The target is a CC/Se motif family (seleno)protein from Alkalihalobacterium.

Target sequence: MMIGNTNLTFHFSEKALDWVKREGKVVTVGLFESATKCCVGSVQELQVHLKKPSNSGRFSMYQYDEIVIFVEKSLTFKNNEVQFQLSKIPFFKGITATGLKRF

Starting minibinder sequence: SFELRITRLYLSKEFIVYRVRIREGGREILMNAAYIIREEVINFQRINKDDYALTEEMRRRLLMELARLIREALEELARQ

All structures and outcomes described here are computed predictions, plausible but untested by experiment.

## Mutant 1: strand 2 and helix 1

With Val17Ile in strand 2 and Arg59Phe in helix 1, the binder ranks about level with its parent, the starting design, which is kept. Phe59 still touches target Phe32 but gives up arginine's hydrogen bond to that residue's backbone and its salt bridge to target Glu45. The binder shifts, with Phe59 meeting target Val43 and Ile17 meeting target Phe91, so new contacts may offset the losses.

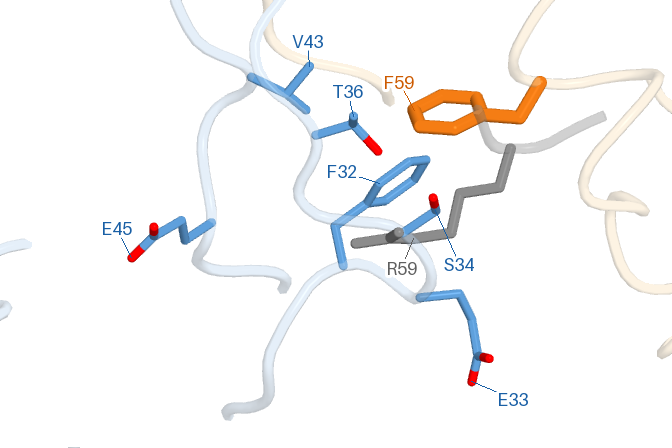
Arg59Phe near target Phe32, Val43 and Glu45, with the old side chain gray, the new one orange and target residues blue. Each close-up shows one of several predicted models, with close polar atoms joined by dashes; the description keeps to bonds found in a majority of the models.

## Mutant 2: along strands 3 and 4

Asn32Leu, Glu39Trp and Val41Met leave predicted affinity about unchanged and are not retained. In strand 3, Leu32 trades a hydrogen bond to the backbone of target Phe91 for nonpolar contact with that residue. Trp39 loses the loop's contact with target Thr98, and Met41 only grazes target Gln44. A larger side chain need not make more contact.

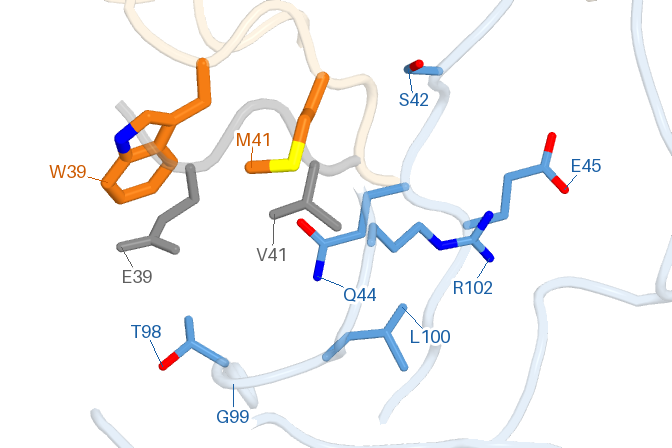
Val41Met and Glu39Trp near target Gln44, Thr98 and Arg102.

## Mutant 3: a loop glycine

Gly26Asn scores about the same as the parent and is set aside. Neither residue makes lasting contact with the target, and this binder loop apparently tolerates losing glycine's flexibility.

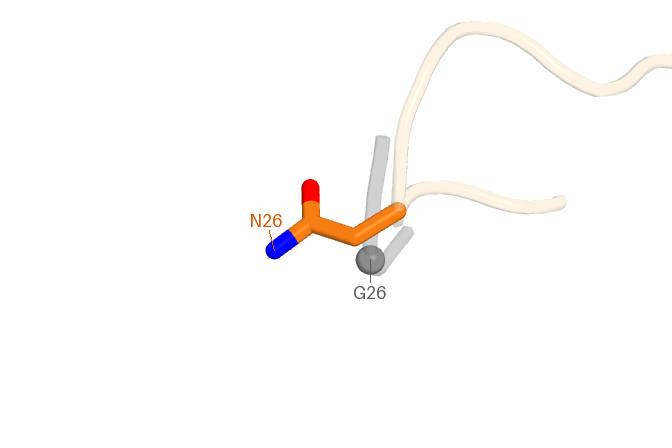
Gly26Asn, with no target residue near enough to show.

## Mutant 4: a charge reversal

The calculation is indifferent to Glu56Lys in helix 1, so the parent stays. Glu56 only brushes target Ser34, Ala35 and Thr36, and lysine finds no stable partner. Charge seems to matter little at this fringe position.

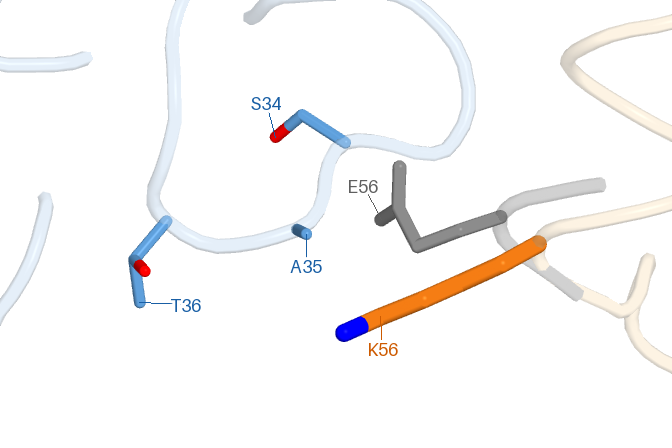
Glu56Lys beside target Ser34, Ala35 and Thr36.

## Mutant 5: strands 1 and 4

Leu9Val, Asn43Ile and Phe44Trp together rank alongside the parent and are dropped. Val9 still reaches target Phe91. Ile43 loses asparagine's hydrogen bond to the backbone of target Ala97 but lies against target Ile89 and Phe92. Trp44 stays on target Phe32 and Gln47, without the former backbone bond to target Leu46. Added nonpolar contact may compensate for the missing hydrogen bonds.

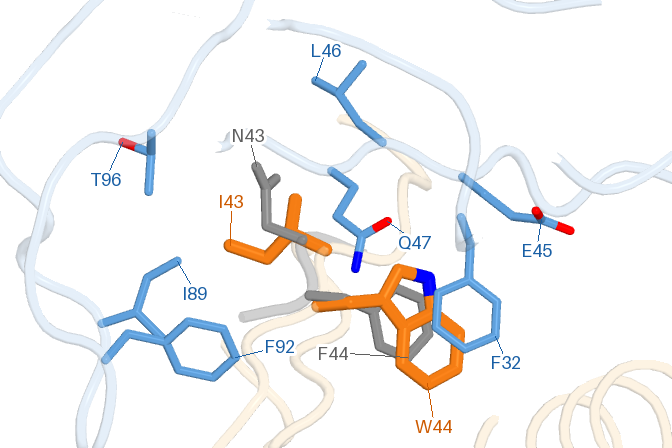
Phe44Trp and Asn43Ile among target Phe32, Gln47, Ile89 and Phe92.

## Mutant 6: two alanines

Val17Ala and Leu54Ala make little difference to predicted affinity, and neither is kept. Binder residue 17 was only marginally in contact to begin with. In the loop, Ala54 still touches target Glu33 but no longer reaches target Phe32, suggesting that leucine's contact with that ring is dispensable.

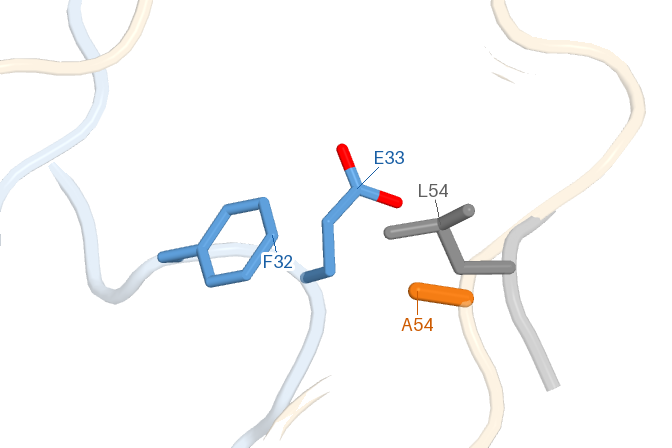
Leu54Ala beside target Phe32 and Glu33.

## Mutant 7: neighbors in strand 4

The mutant carrying Gln45Val and Arg46Asn scores below the parent and is rejected. In the parent, Gln45 rests on target Phe92 and hydrogen-bonds to the backbone of target Lys93, while Arg46 forms a salt bridge with target Glu33. Valine's side chain cannot hydrogen-bond and asparagine has no charge, so either loss could matter. The mutant cannot be placed reliably on the target, leaving its contacts unknown.

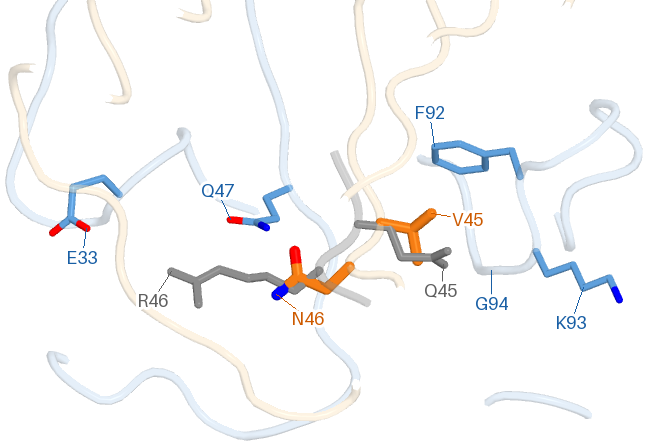
Gln45Val and Arg46Asn near target Glu33, Phe92 and Lys93.

## Mutant 8: two aromatics and a loop

Tyr10Phe, Phe15Lys and Glu39Lys are strongly disfavored by the calculation, and the parent stands. The parent's Tyr10 and Phe15, in strands 1 and 2, cover the target loop at Ile89, Pro90 and Phe91, while its Glu39 touches target Thr98. Putting a charged Lys15 against nonpolar target Ile89 is a plausible cause, but with three mutations and no trustworthy model of the complex, this remains an inference.

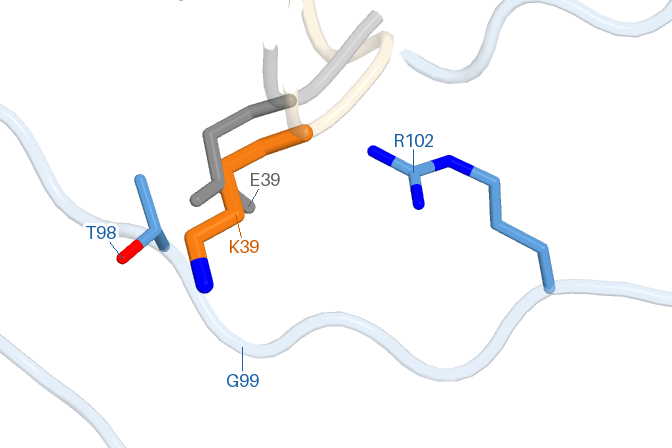
Glu39Lys near target Thr98, Gly99 and Arg102.

## Mutant 9: longer and shorter side chains

Combining Ile36Met with Val41Ala gives roughly the parent's rank, so neither is adopted. Met36, in strand 3, keeps contact with target Ile89 and extends to target Thr98. Ala41 loses valine's contacts with target Gln44 and Leu46, and the backbone bond from binder Ile42 to target Gln44 also goes. The gains and losses may cancel, or each may be minor.

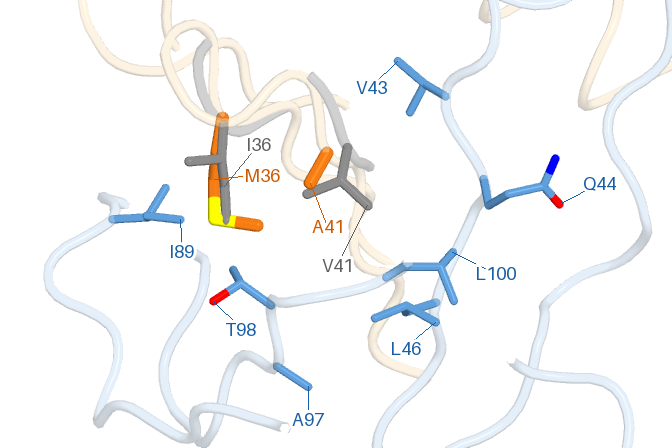
Ile36Met and Val41Ala with target Gln44, Leu46, Ile89 and Thr98.

## Mutant 10: strands 2 and 4

Predicted affinity is far lower with Val17Trp, Ile42Asn and Gln45Met, which are discarded. No dependable binding arrangement emerges. In the parent, Ile42 pairs its backbone with target Gln44 and Leu46, and asparagine, a poorer strand former, might unsettle that pairing. Met45 also lacks the amide for bonding to target Lys93, and Trp17 may be too bulky beside target Phe91.

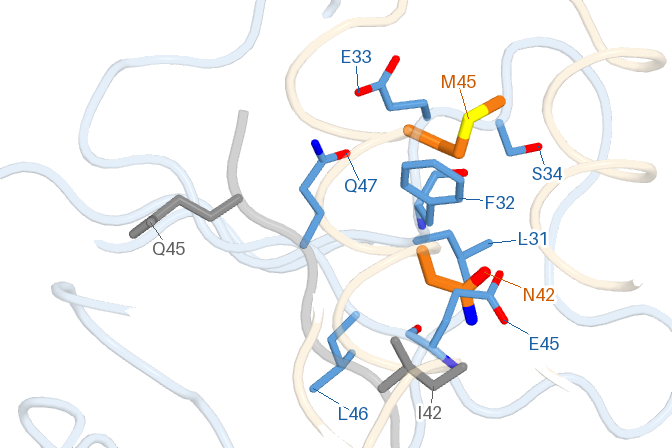
Ile42Asn and Gln45Met, with the mutant overlaid on the parent's pose, near target Phe32, Glu45 and Leu46.

## Mutant 11: positions 34 and 40

Ala34Arg with Glu40Met ranks far worse than the parent and goes no further. The small Ala34 of strand 3 sits against target Ile89 and Phe92, whereas Glu40 only skims target Gln44 and Arg102. A long, charged arginine probably fits poorly in alanine's nonpolar niche, although the mutant's placement is uncertain and neither mutation is tested alone.

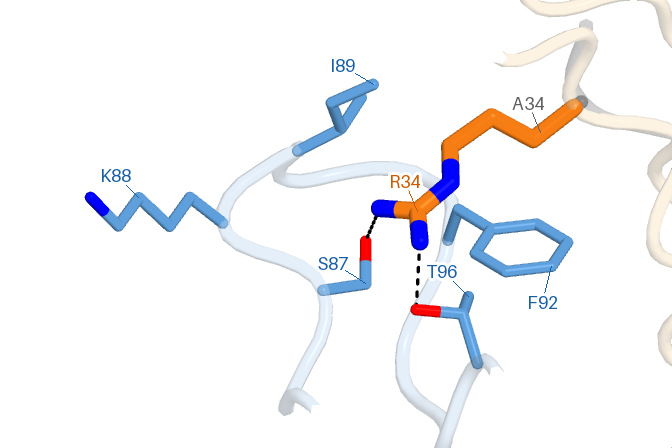
Ala34Arg near target Ile89, Phe92 and Thr96.

## Mutant 12: a ring at position 40

Glu40Phe scores above the parent and is carried forward. Where glutamate hardly reached target Arg102, the new ring in strand 4 lies against it. Aromatic rings pair well with arginine's flat, charged end and its aliphatic stem, which may offer more than an opposite charge that forms no salt bridge. In the binder's helix, Met64 gains contact with target Val40, and Arg59 exchanges target Ser34 for Ala35.

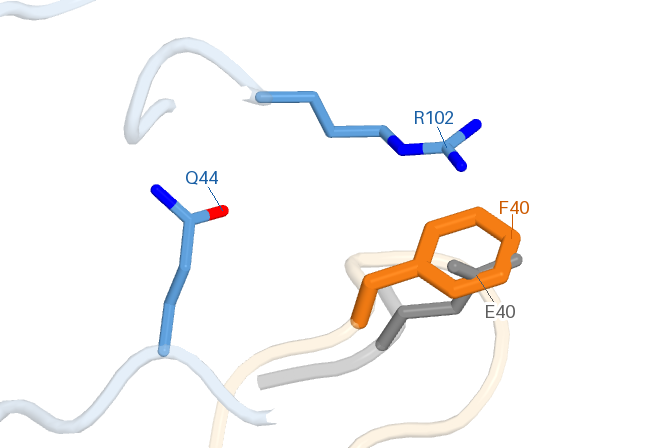
Glu40Phe beside target Gln44 and Arg102.

## Mutant 13: alanine at position 45

Gln45Ala lowers predicted affinity relative to the new parent, so glutamine stays. Alanine still touches target Phe92 but loses the hydrogen bond to the backbone of target Lys93. Salt bridges from binder Glu39 to target Lys78 and from binder Arg46 to target Glu33 also disappear. This single mutation suggests that glutamine helps seat this end of strand 4.

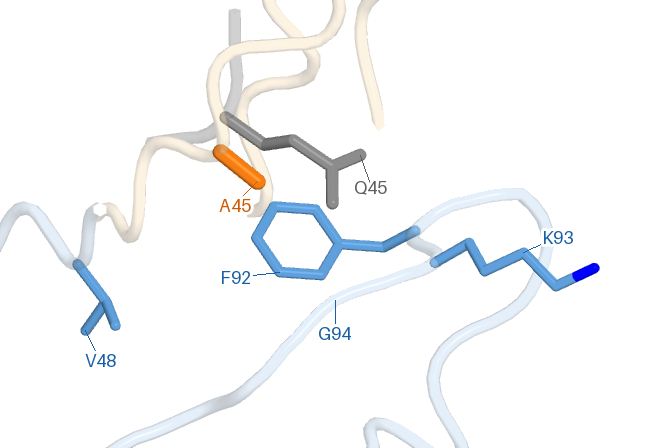
Gln45Ala near target Phe92, Lys93 and Gly94.

## Mutant 14: positions 43 and 45

The calculation disfavors Asn43Arg with Gln45Asn, and the pair is dropped. Asn45 preserves glutamine's contacts, and Arg43 even adds a hydrogen bond to target Gln44, so local contacts do not explain the result. The binder does shift, separating its Met31 from target Phe32 and its Glu39 from target Lys78 and Thr98. Making room for arginine may carry a cost elsewhere.

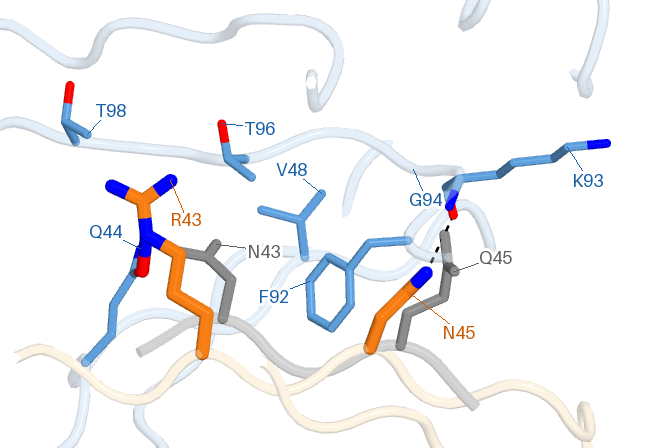
Asn43Arg and Gln45Asn among target Gln44, Phe92, Lys93 and Thr96.

## Mutant 15: across the sheet

Tyr10Leu, Asn32Phe and Asn43Ser score on a par with the parent, which is retained. The binder shifts, Leu10 keeps target Pro90 but loses Phe91, and Ser43 scarcely reaches target Phe92. The binder's new Phe32 loses asparagine's hydrogen bond but meets the target's Phe91 and Phe92, perhaps making up the difference.

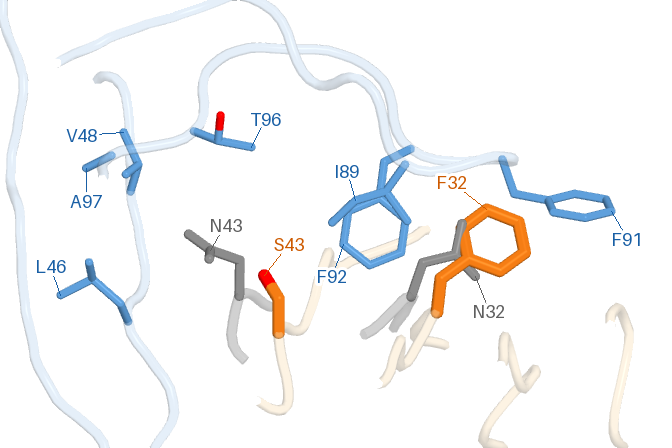
Asn43Ser and Asn32Phe near target Leu46, Phe91 and Phe92.

## Mutant 16: strand 3 and loop positions

With Asn32Val, Asn48Glu and Leu54Ile, predicted affinity is far higher, and this mutant becomes the parent. Val32 exchanges a hydrogen bond to the backbone of target Phe91 for packing against target Phe92. Binder residue 48 makes no sustained contact before or after, and Ile54 touches target Phe32 and Glu33 just as leucine did.

Valine suits both a strand and an aromatic neighbor, so it is a candidate cause. Hydrophobicity alone may not suffice, since mutants with leucine or phenylalanine there showed no gain. The contacts do not fully explain so large an effect, and no one mutation can take the credit.

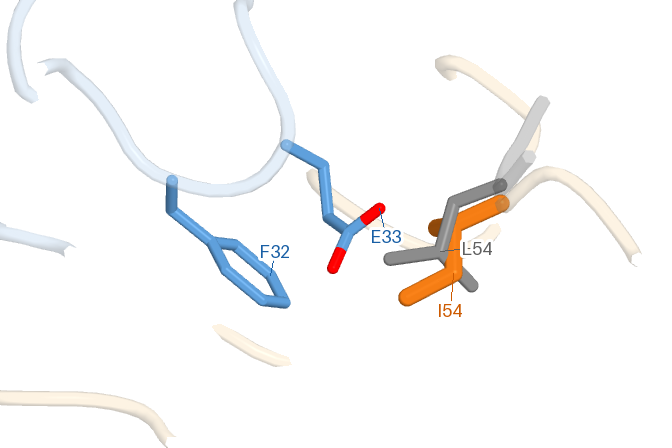
Leu54Ile beside target Phe32 and Glu33.

## Mutant 17: adjacent helix leucines

Leu62Ile and Leu63Gln rank better than the parent, and both are carried forward. Ile62 maintains the contact with target Phe32. Gln63 keeps leucine's contact with target Val40, adds target Phe32 and Glu45, and hydrogen-bonds to that glutamate. Its carbon stem and amide tip seem suited to this mixed nonpolar and charged surface, though its effect is not separated from that of Ile62.

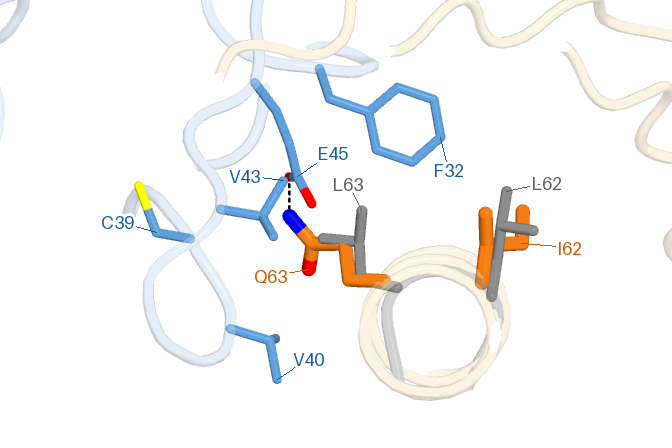
Leu63Gln and Leu62Ile near target Phe32, Val40 and Glu45.

## Mutant 18: arginine at position 43

On its own, Asn43Arg scores far below the parent and is rejected. Asn43 nestles among target Leu46, Phe92 and Thr96 and hydrogen-bonds to the backbone of target Ala97. With arginine, no reliable complex is predicted. Because isoleucine and serine were tolerated in earlier combinations, excess length or charge is a likelier cause than loss of the hydrogen bond.

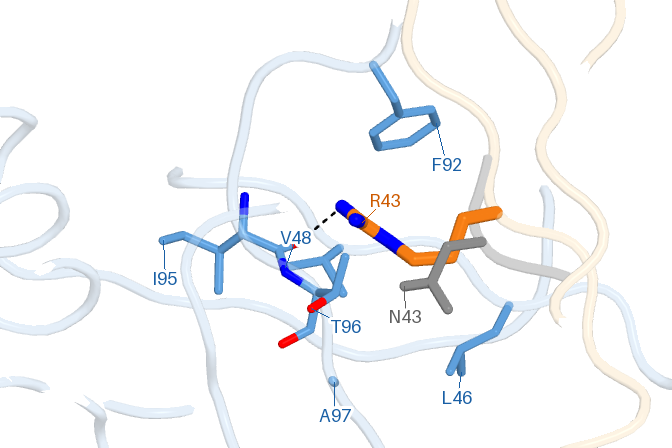
Asn43Arg among target Leu46, Phe92, Thr96 and Ala97.

## What the target wants

The best design is mutant 17, which carries Asn32Val, Glu40Phe, Asn48Glu, Leu54Ile, Leu62Ile and Leu63Gln. It ranks far better than the start, and its interface is predicted with confidence.

Final sequence: SFELRITRLYLSKEFIVYRVRIREGGREILMVAAYIIREFVINFQRIEKDDYAITEEMRRRIQMELARLIREALEELARQ

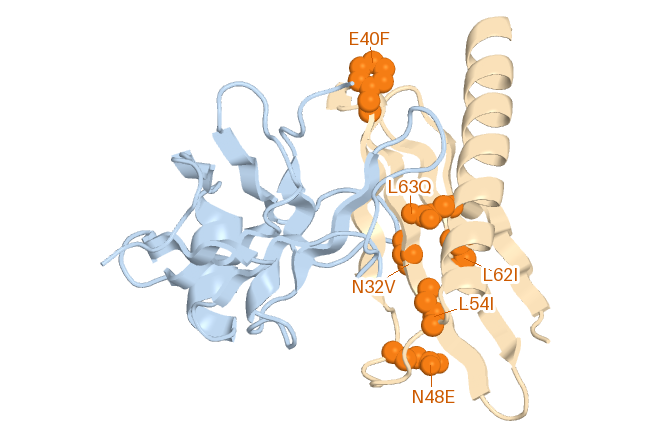
The final complex, with the target pale blue, the binder pale orange and side chains changed from the start as orange spheres.

The predictions favor a binder whose strand 4 pairs, through the backbones of Ile42 and Phe44, with target Gln44 and Leu46. Along that binder strand, they prefer a ring at position 40 against target Arg102, a compact, uncharged residue at 43, and glutamine at 45 reaching the backbone of target Lys93.

The favored design covers the target's Ile89 to Phe92 loop with largely nonpolar side chains, including binder Tyr10, Phe15, Val32 and a small Ala34. It surrounds target Phe32 with binder Met31, Phe44, Arg59, Ile62 and Gln63, and supplies polar partners for the nearby acids: Arg46 for target Glu33 and Gln63 for target Glu45.

The substitutions tried at binder positions 26 and 56 make little predicted difference. The clearest changes to avoid are arginine at 43 and trimming Gln45 to alanine. Charged residues at 15 or 34, tryptophan at 17 and asparagine at 42 or 46 also appear in disfavored mutants, but only alongside other mutations, so those warnings are less certain.